User: What surface does this nanobody cover on its target, a bacterial SPOR domain-containing protein?

Target: MPDTSKIINGKKFMWDFVIYESKKEAQDLMQKFKDDGFEVELIEEENKYLLYTRRVVTEIVVEGEAPV

Starting nanobody: DVQLVESGGGLVQPGGSLRLSCAASGDILVILLMGWYRQAPGKQRELVATISLYGIAKYADSVKGRFTISRDNAKNTVYLQMNSLRPEDTAVYYCNAVVFTSPDYLGEYWGQGTLVTVSS

Structure prediction before any mutation:
């Protein structure tokens, strides 16, 4: 079973829970993720392809108390 | 947090159909995966079906061709259409979701279950 998360370039990425058997299919879904605001990395393991995703959220910075 | 609520279970005769629903609510950024598991009395819980954010479905061999999973991302809801039901499909069906609740946190959540009984 693939790792649920990986650290890639110092950031935590989470598996999308799909094992792609075709590189083309993985690349197509990778593009969908990117279009929807994810960072995504394609990893090839044992002739299978995995997408590790990270949701990029632009925070609105408001001056005030730090969150708890 | 995140709550999952199942509905649609009941009693049905062999060969019949049921449609299960599961709605997710709470602190949700994105639901990466939704799915259905089932547990019959005295048995281990088993995977029935999952569906990814973009609609890629996976099924247990025992339900392929009879069950169809789908999801409505706008409503954070997953469905399981169960056709050609058999007595061996009798179980409590649990909704499961894997959810980004913040950019760096992925949580797994379960519903309380809905009973499906297939009996003549």
């Amino acid at each position: 079973m693939p790792d649920t998360s990986k650290i890639i370039n110092g950031k935590k990425f989470m598996w999308d829970f799909v094992i792609y058997e075709s590189k083309k299919e993985a690349q197509d879904l990778m593009q969908k993720f990117k279009d929807d605001g994810f960072e995504v990395e394609l990893i090839e393991e044992e002739n299978k392809y995995l997408l590790y995703t990270r949701r990029v959220v632009t925070e609105i910075v408001v001056e005030g108390e730090a969150p708890v | 947090d995140v709550q999952l609520v199942e509905s649609g279970g009941g009693l049905v005769q062999p060969g019949g159909s049921l449609r299960l629903s599961c709605a997710a609510s709470g602190d949700i950024l994105v639901i990466l995966l939704m799915g259905w598991y089932r547990q019959a009395p005295g048995k281990q819980r088993e995977l029935v079906a999952t569906i990814s954010l973009y609609g890629i479905a996976k099924y247990a061999d025992s339900v392929k061709g009879r069950f169809t999973i789908s999801r409505d991302n706008a409503k954070n809801t997953v469905y399981l259409q169960m056709n050609s039901l058999r007595p061996e499909d009798t179980a409590v069906y649990y909704c499961n979701a894997v959810v980004f609740t913040s950019p760096d946190y992925l949580g797994e959540y379960w519903g309380q279950g809905t009973l499906v009984t297939v009996s003549s």

Reply: It covers a largely hydrophobic patch formed by the target's Met14, Phe17, Val18, Phe33 and Phe38, bordered by Asp36 and Arg54. All structures and binding outcomes here come from computation, not measurement. Numbering runs sequentially along each chain, not by an antibody scheme.

User: The binder's Phe100, in CDR3, rests on target Met14. What does F100W do?

Reply: Predicted binding is about unchanged. Tryptophan keeps that contact, so the larger ring seems to add little.

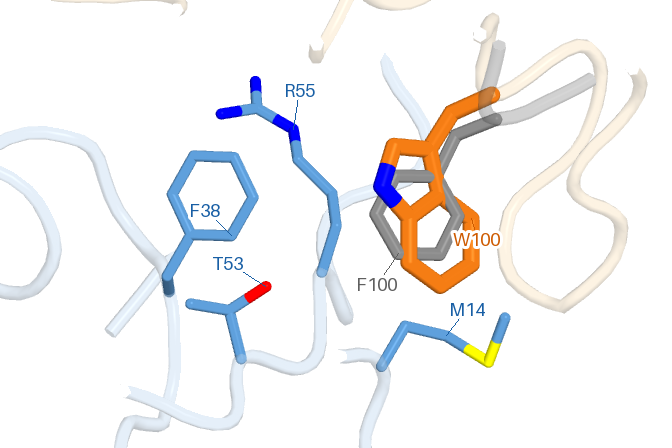
F100W beside Met14, Phe38, Thr53 and Arg55, with the old side chain gray, the new one orange and target residues blue. The close-ups each come from a single predicted structure, whose polar contacts are dashed; a bond that most other predictions lack is treated as absent in the text.

User: Nearby, Pro103 touches target Val57. How about P103D?

Reply: This too leaves predicted binding much the same. The pose shifts, aspartate finds no lasting partner, and binder Leu106 leaves target Phe17.

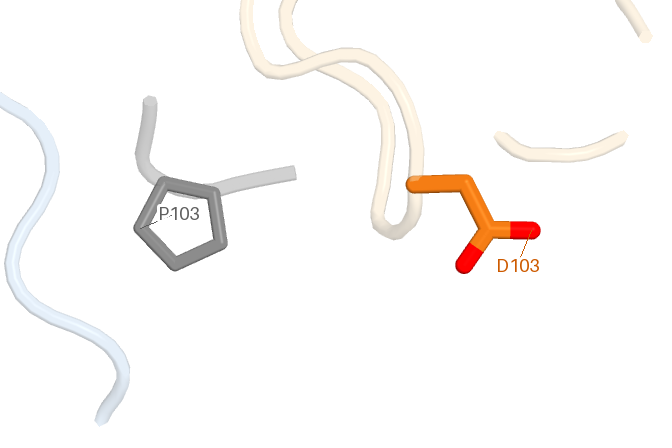
P103D, with the old binder overlaid on the new pose and no target residue close enough to draw.

User: And V98K, where the CDR3 valine meets target Phe17?

Reply: It is predicted to strengthen binding and becomes the current lead. Lysine still lies against Phe17, while binder Leu29 and Leu32 gain contacts with target Arg55 and Asp16. The benefit may come from how CDR1 settles.

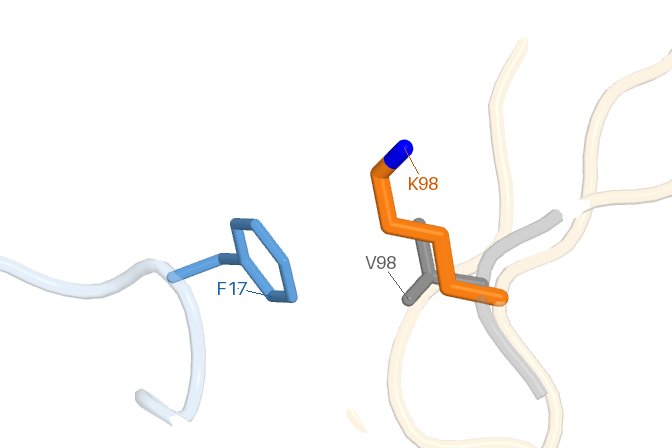
V98K beside target Phe17.

User: One candidate combines L53E, Y54E and D104W. In CDR2, Leu53 touches target Phe33 and Phe38, while Tyr54 lies along the target's helix, hydrogen-bonding to Lys32 and Asp36. Asp104 only grazes target Lys12 and Arg54.

Reply: The combination is predicted to weaken binding sharply, and no reliable pose emerges. Carboxylates probably suit neither the aromatic patch nor Asp36, though no single substitution can be blamed.

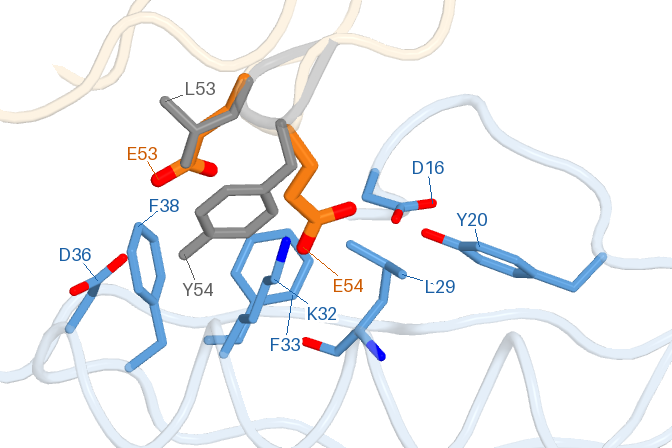
Y54E and L53E, overlaid on the earlier design's pose, near target Leu29, Lys32, Phe33, Asp36 and Phe38.

User: What about S52V with L106R? Ser52 brushes target Val18, and Leu106 covers target Met14 and Phe17.

Reply: Together they are predicted to weaken binding. Valine touches Phe17 and Val18, while arginine keeps Met14 and trades Phe17 for a hydrogen bond to target Thr4. Binder Leu32 and Tyr54 lose contacts, which may outweigh the gains.

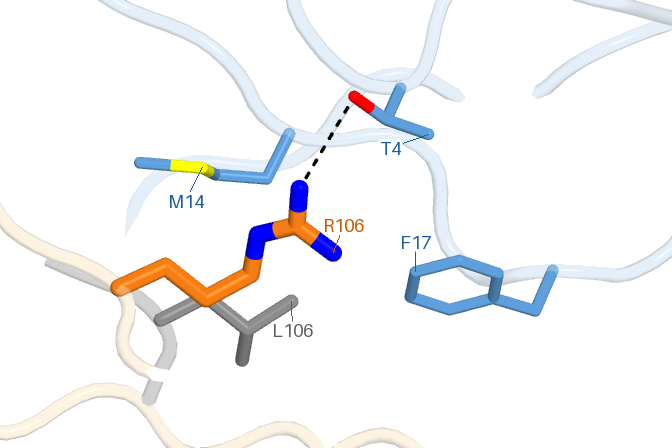
L106R near target Thr4, Met14 and Phe17.

User: Lys98 lies against target Phe17. How does K98L fare?

Reply: Predicted binding weakens greatly, with no dependable pose. Leucine would ordinarily suit an aromatic neighbor, and the contacts offer no explanation.

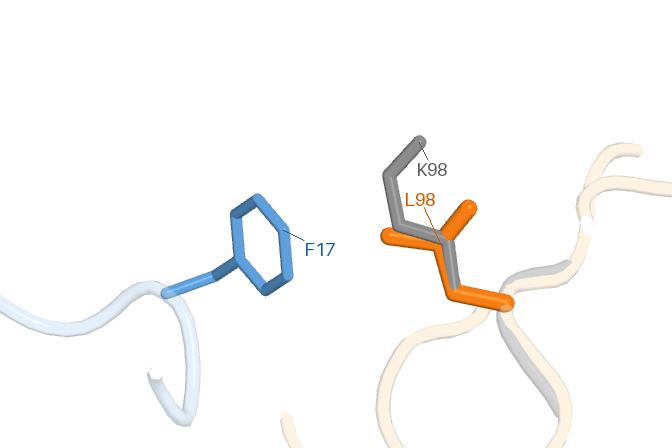
K98L beside target Phe17.

User: In the current lead, Pro103 touches target Arg54 and Val57. What of P103F?

Reply: It is predicted to weaken binding. The ring finds no stable contact, and binder Leu29 and Leu32 lose contacts too. Perhaps the loop accommodates this bulk poorly.

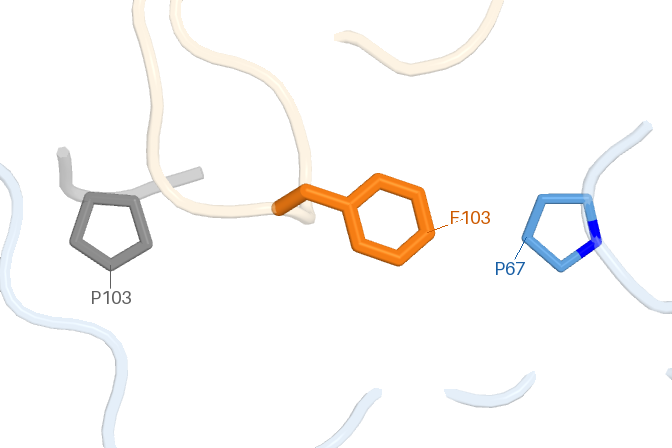
P103F near target Pro67, with the old binder overlaid on the new pose.

User: Suppose L32F comes with D104E. CDR1's Leu32 touches target Asp16, Phe17 and Phe33, while Asp104 skims target Lys12 and Arg54.

Reply: Weaker binding is predicted. Phenylalanine additionally reaches target Trp15, Phe38 and Thr53, and glutamate only grazes Lys12. Binder Leu53 and Phe100 both lose Phe38, so the new ring may displace its neighbors.

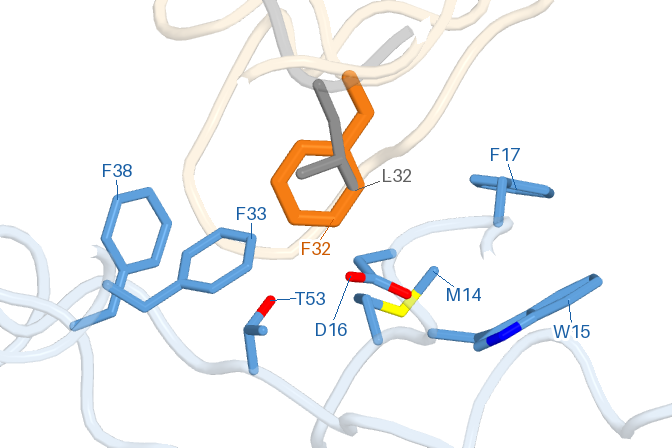
L32F among target Met14, Trp15, Asp16, Phe17, Phe33, Phe38 and Thr53.

User: Thr101 in CDR3 has no persistent target contact. Does T101I matter?

Reply: Predicted binding hardly moves. Isoleucine finds no partner either.

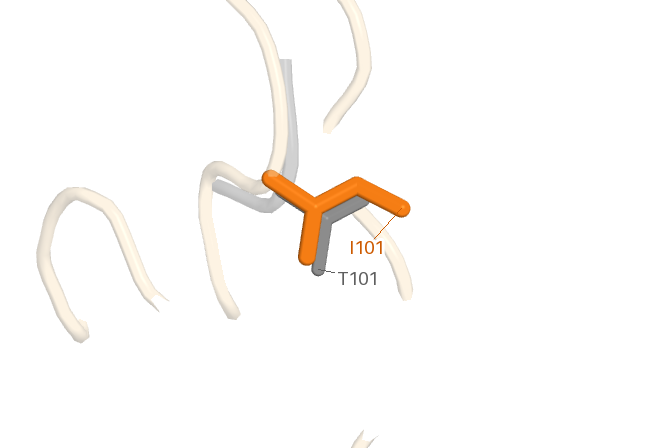
T101I, with no target residue close enough to draw.

User: How about L53Y plus F100R? Leu53 sits on target Phe33 and Phe38, and Phe100 on target Met14, Phe38 and Arg55.

Reply: This pair is predicted to strengthen binding, giving a new current lead. Tyrosine keeps both aromatic partners. Arginine hydrogen-bonds to the target's backbone at Lys12 and Thr53, and touches Met14 and Arg54 despite the latter's like charge. Binder Pro103 gains a backbone hydrogen bond to Arg54. These bonds may offset some lost CDR1 contacts, but neither substitution earns separate credit.

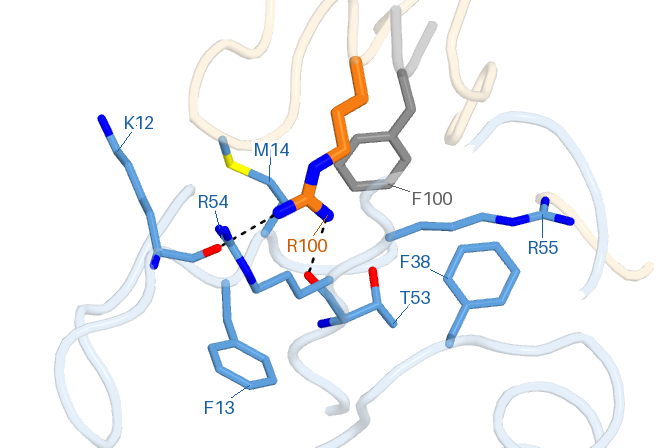
F100R near target Lys12, Met14, Phe38, Thr53, Arg54 and Arg55.

User: Lys98 still meets target Phe17. What does K98Y do?

Reply: It makes little difference to predicted binding. Tyrosine takes over the same contact, and lysine stays.

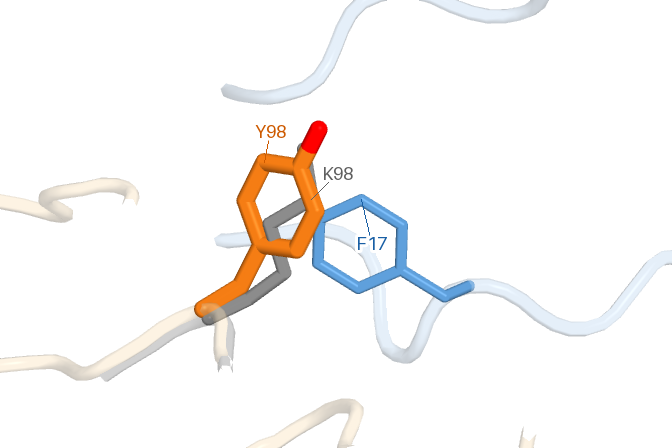
K98Y beside target Phe17.

User: And R100Y, replacing the arginine bonded to the target's backbone at Lys12 and Thr53?

Reply: That is predicted to weaken binding substantially. Tyrosine touches target Met14 and Arg55 and bonds to Thr53, but the Lys12 bond disappears, as does binder Pro103's bond to Arg54. This suggests that arginine supports a network which a ring cannot.

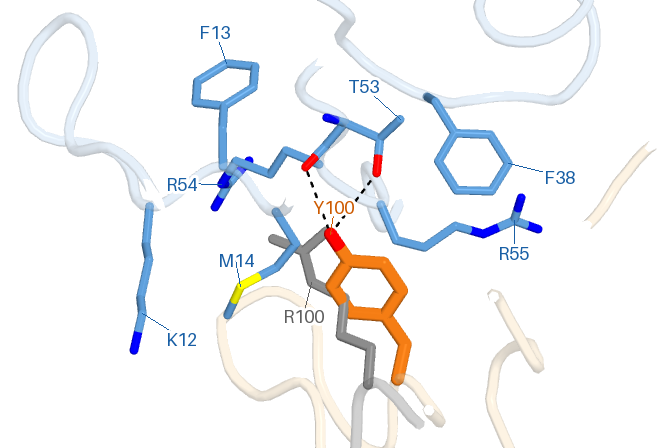
R100Y near target Lys12, Met14, Thr53, Arg54 and Arg55.

User: Consider D27S, K98P and L106T together. Asp27 in CDR1 has no regular partner, Lys98 touches target Phe17, and Leu106 touches target Met14 and Phe17.

Reply: They are predicted to strengthen binding, and all enter the current lead. Serine stays free, proline touches Met14 and Phe17, and threonine keeps only Met14. Binder Leu32 gains target Met14 and Phe33 as Arg100 leaves Met14. Repacking may explain the gain, though individual contributions are unclear.

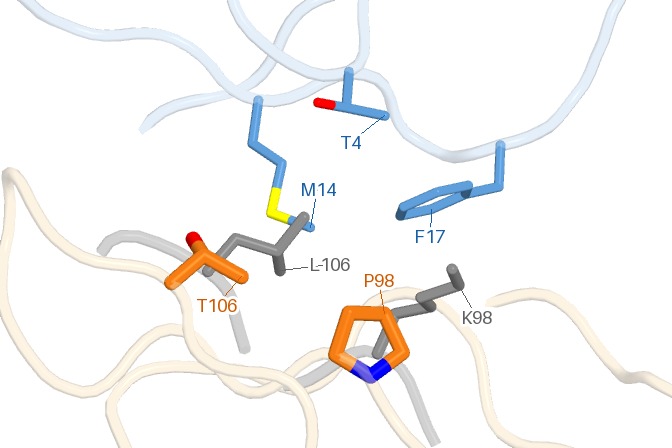
L106T and K98P near target Thr4, Met14 and Phe17.

User: What about L32W, L33F and Y54M? Leu32 touches target Met14, Asp16, Phe17 and Phe33, Leu33 touches target Phe17, and Tyr54 hydrogen-bonds to the target's helix.

Reply: Predicted binding is far weaker, with no trustworthy pose. Larger rings may crowd CDR1, and methionine lacks tyrosine's hydroxyl, but these effects cannot be separated.

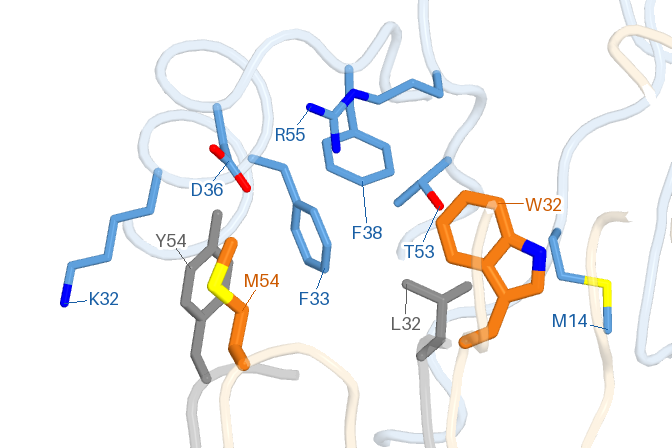
L32W and Y54M near target Met14, Lys32, Phe33, Asp36 and Phe38.

User: Pro98 contacts target Met14 and Phe17. What happens with P98K?

Reply: Restoring lysine is predicted to strengthen binding, making this candidate the current lead. Lysine touches only Phe17, and binder Thr106 gains target Lys12, although Arg100's Thr53 bond and some CDR1 contacts vanish. The contacts do not clearly explain it, but the earlier gain likely came from D27S, L106T or both.

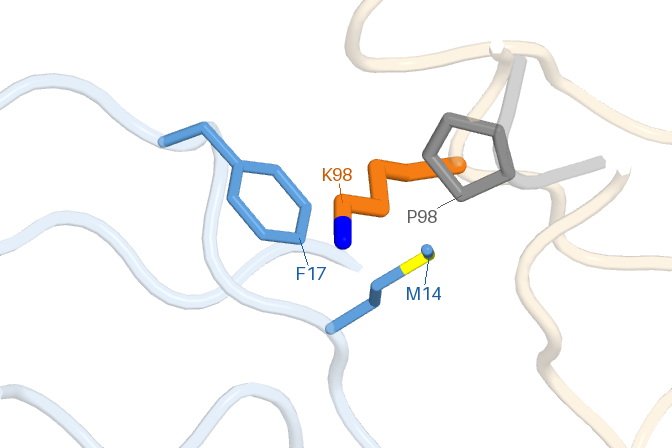
P98K beside target Met14 and Phe17.

User: And K98E, reversing the charge next to target Phe17?

Reply: Predicted binding stays about level, so lysine remains. Glutamate also lies against Phe17, suggesting that positive charge is not essential.

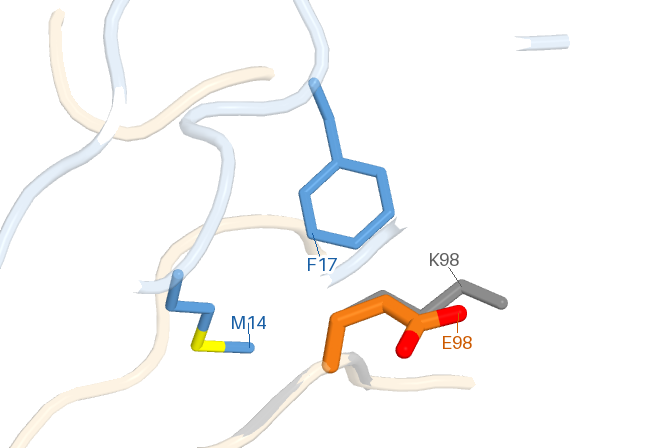
K98E beside target Met14 and Phe17.

User: Which design comes out best, and what does this target want?

Reply: The best carries D27S, L53Y, V98K, F100R and L106T. It is predicted to bind far more strongly than the start, with a confidently modelled interface.

Its sequence: DVQLVESGGGLVQPGGSLRLSCAASGSILVILLMGWYRQAPGKQRELVATISYYGIAKYADSVKGRFTISRDNAKNTVYLQMNSLRPEDTAVYYCNAKVRTSPDYTGEYWGQGTLVTVSS

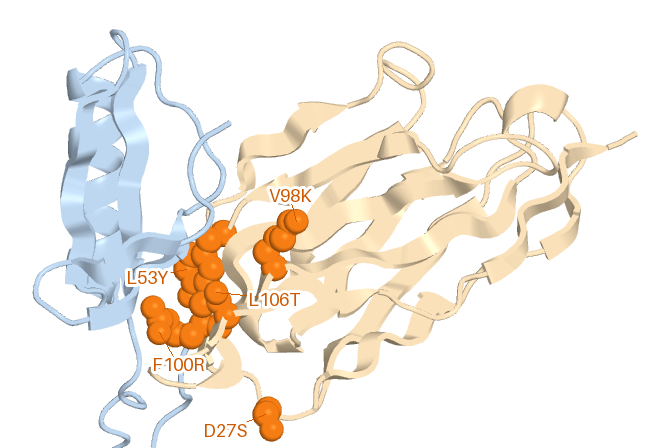
The final complex, with the target pale blue, the binder pale orange and side chains that differ from the start as orange spheres.

The predictions favor a hydrophobic center with hydrogen bonds at its edges. Binder Leu32 and Leu33 cover target Phe17, Val30 and Tyr53 meet target Phe38, and Ile56 meets target Val18. Binder Tyr54 supplies a ring for the helix and a hydrogen bond to target Asp36.

In CDR3, they favor lysine at 98 against target Phe17, with tyrosine or glutamate comparable. Arg100 and Pro103 hydrogen-bond to target Lys12 and Arg54 respectively, and the compact Thr106 sits by target Lys12 and Met14.

They disfavor leucine at 98, tyrosine in place of Arg100, and phenylalanine at 103. Bulky rings at 32 and 33, acids at 53 and 54, and arginine at 106 also look unfavorable, though only ever alongside other substitutions.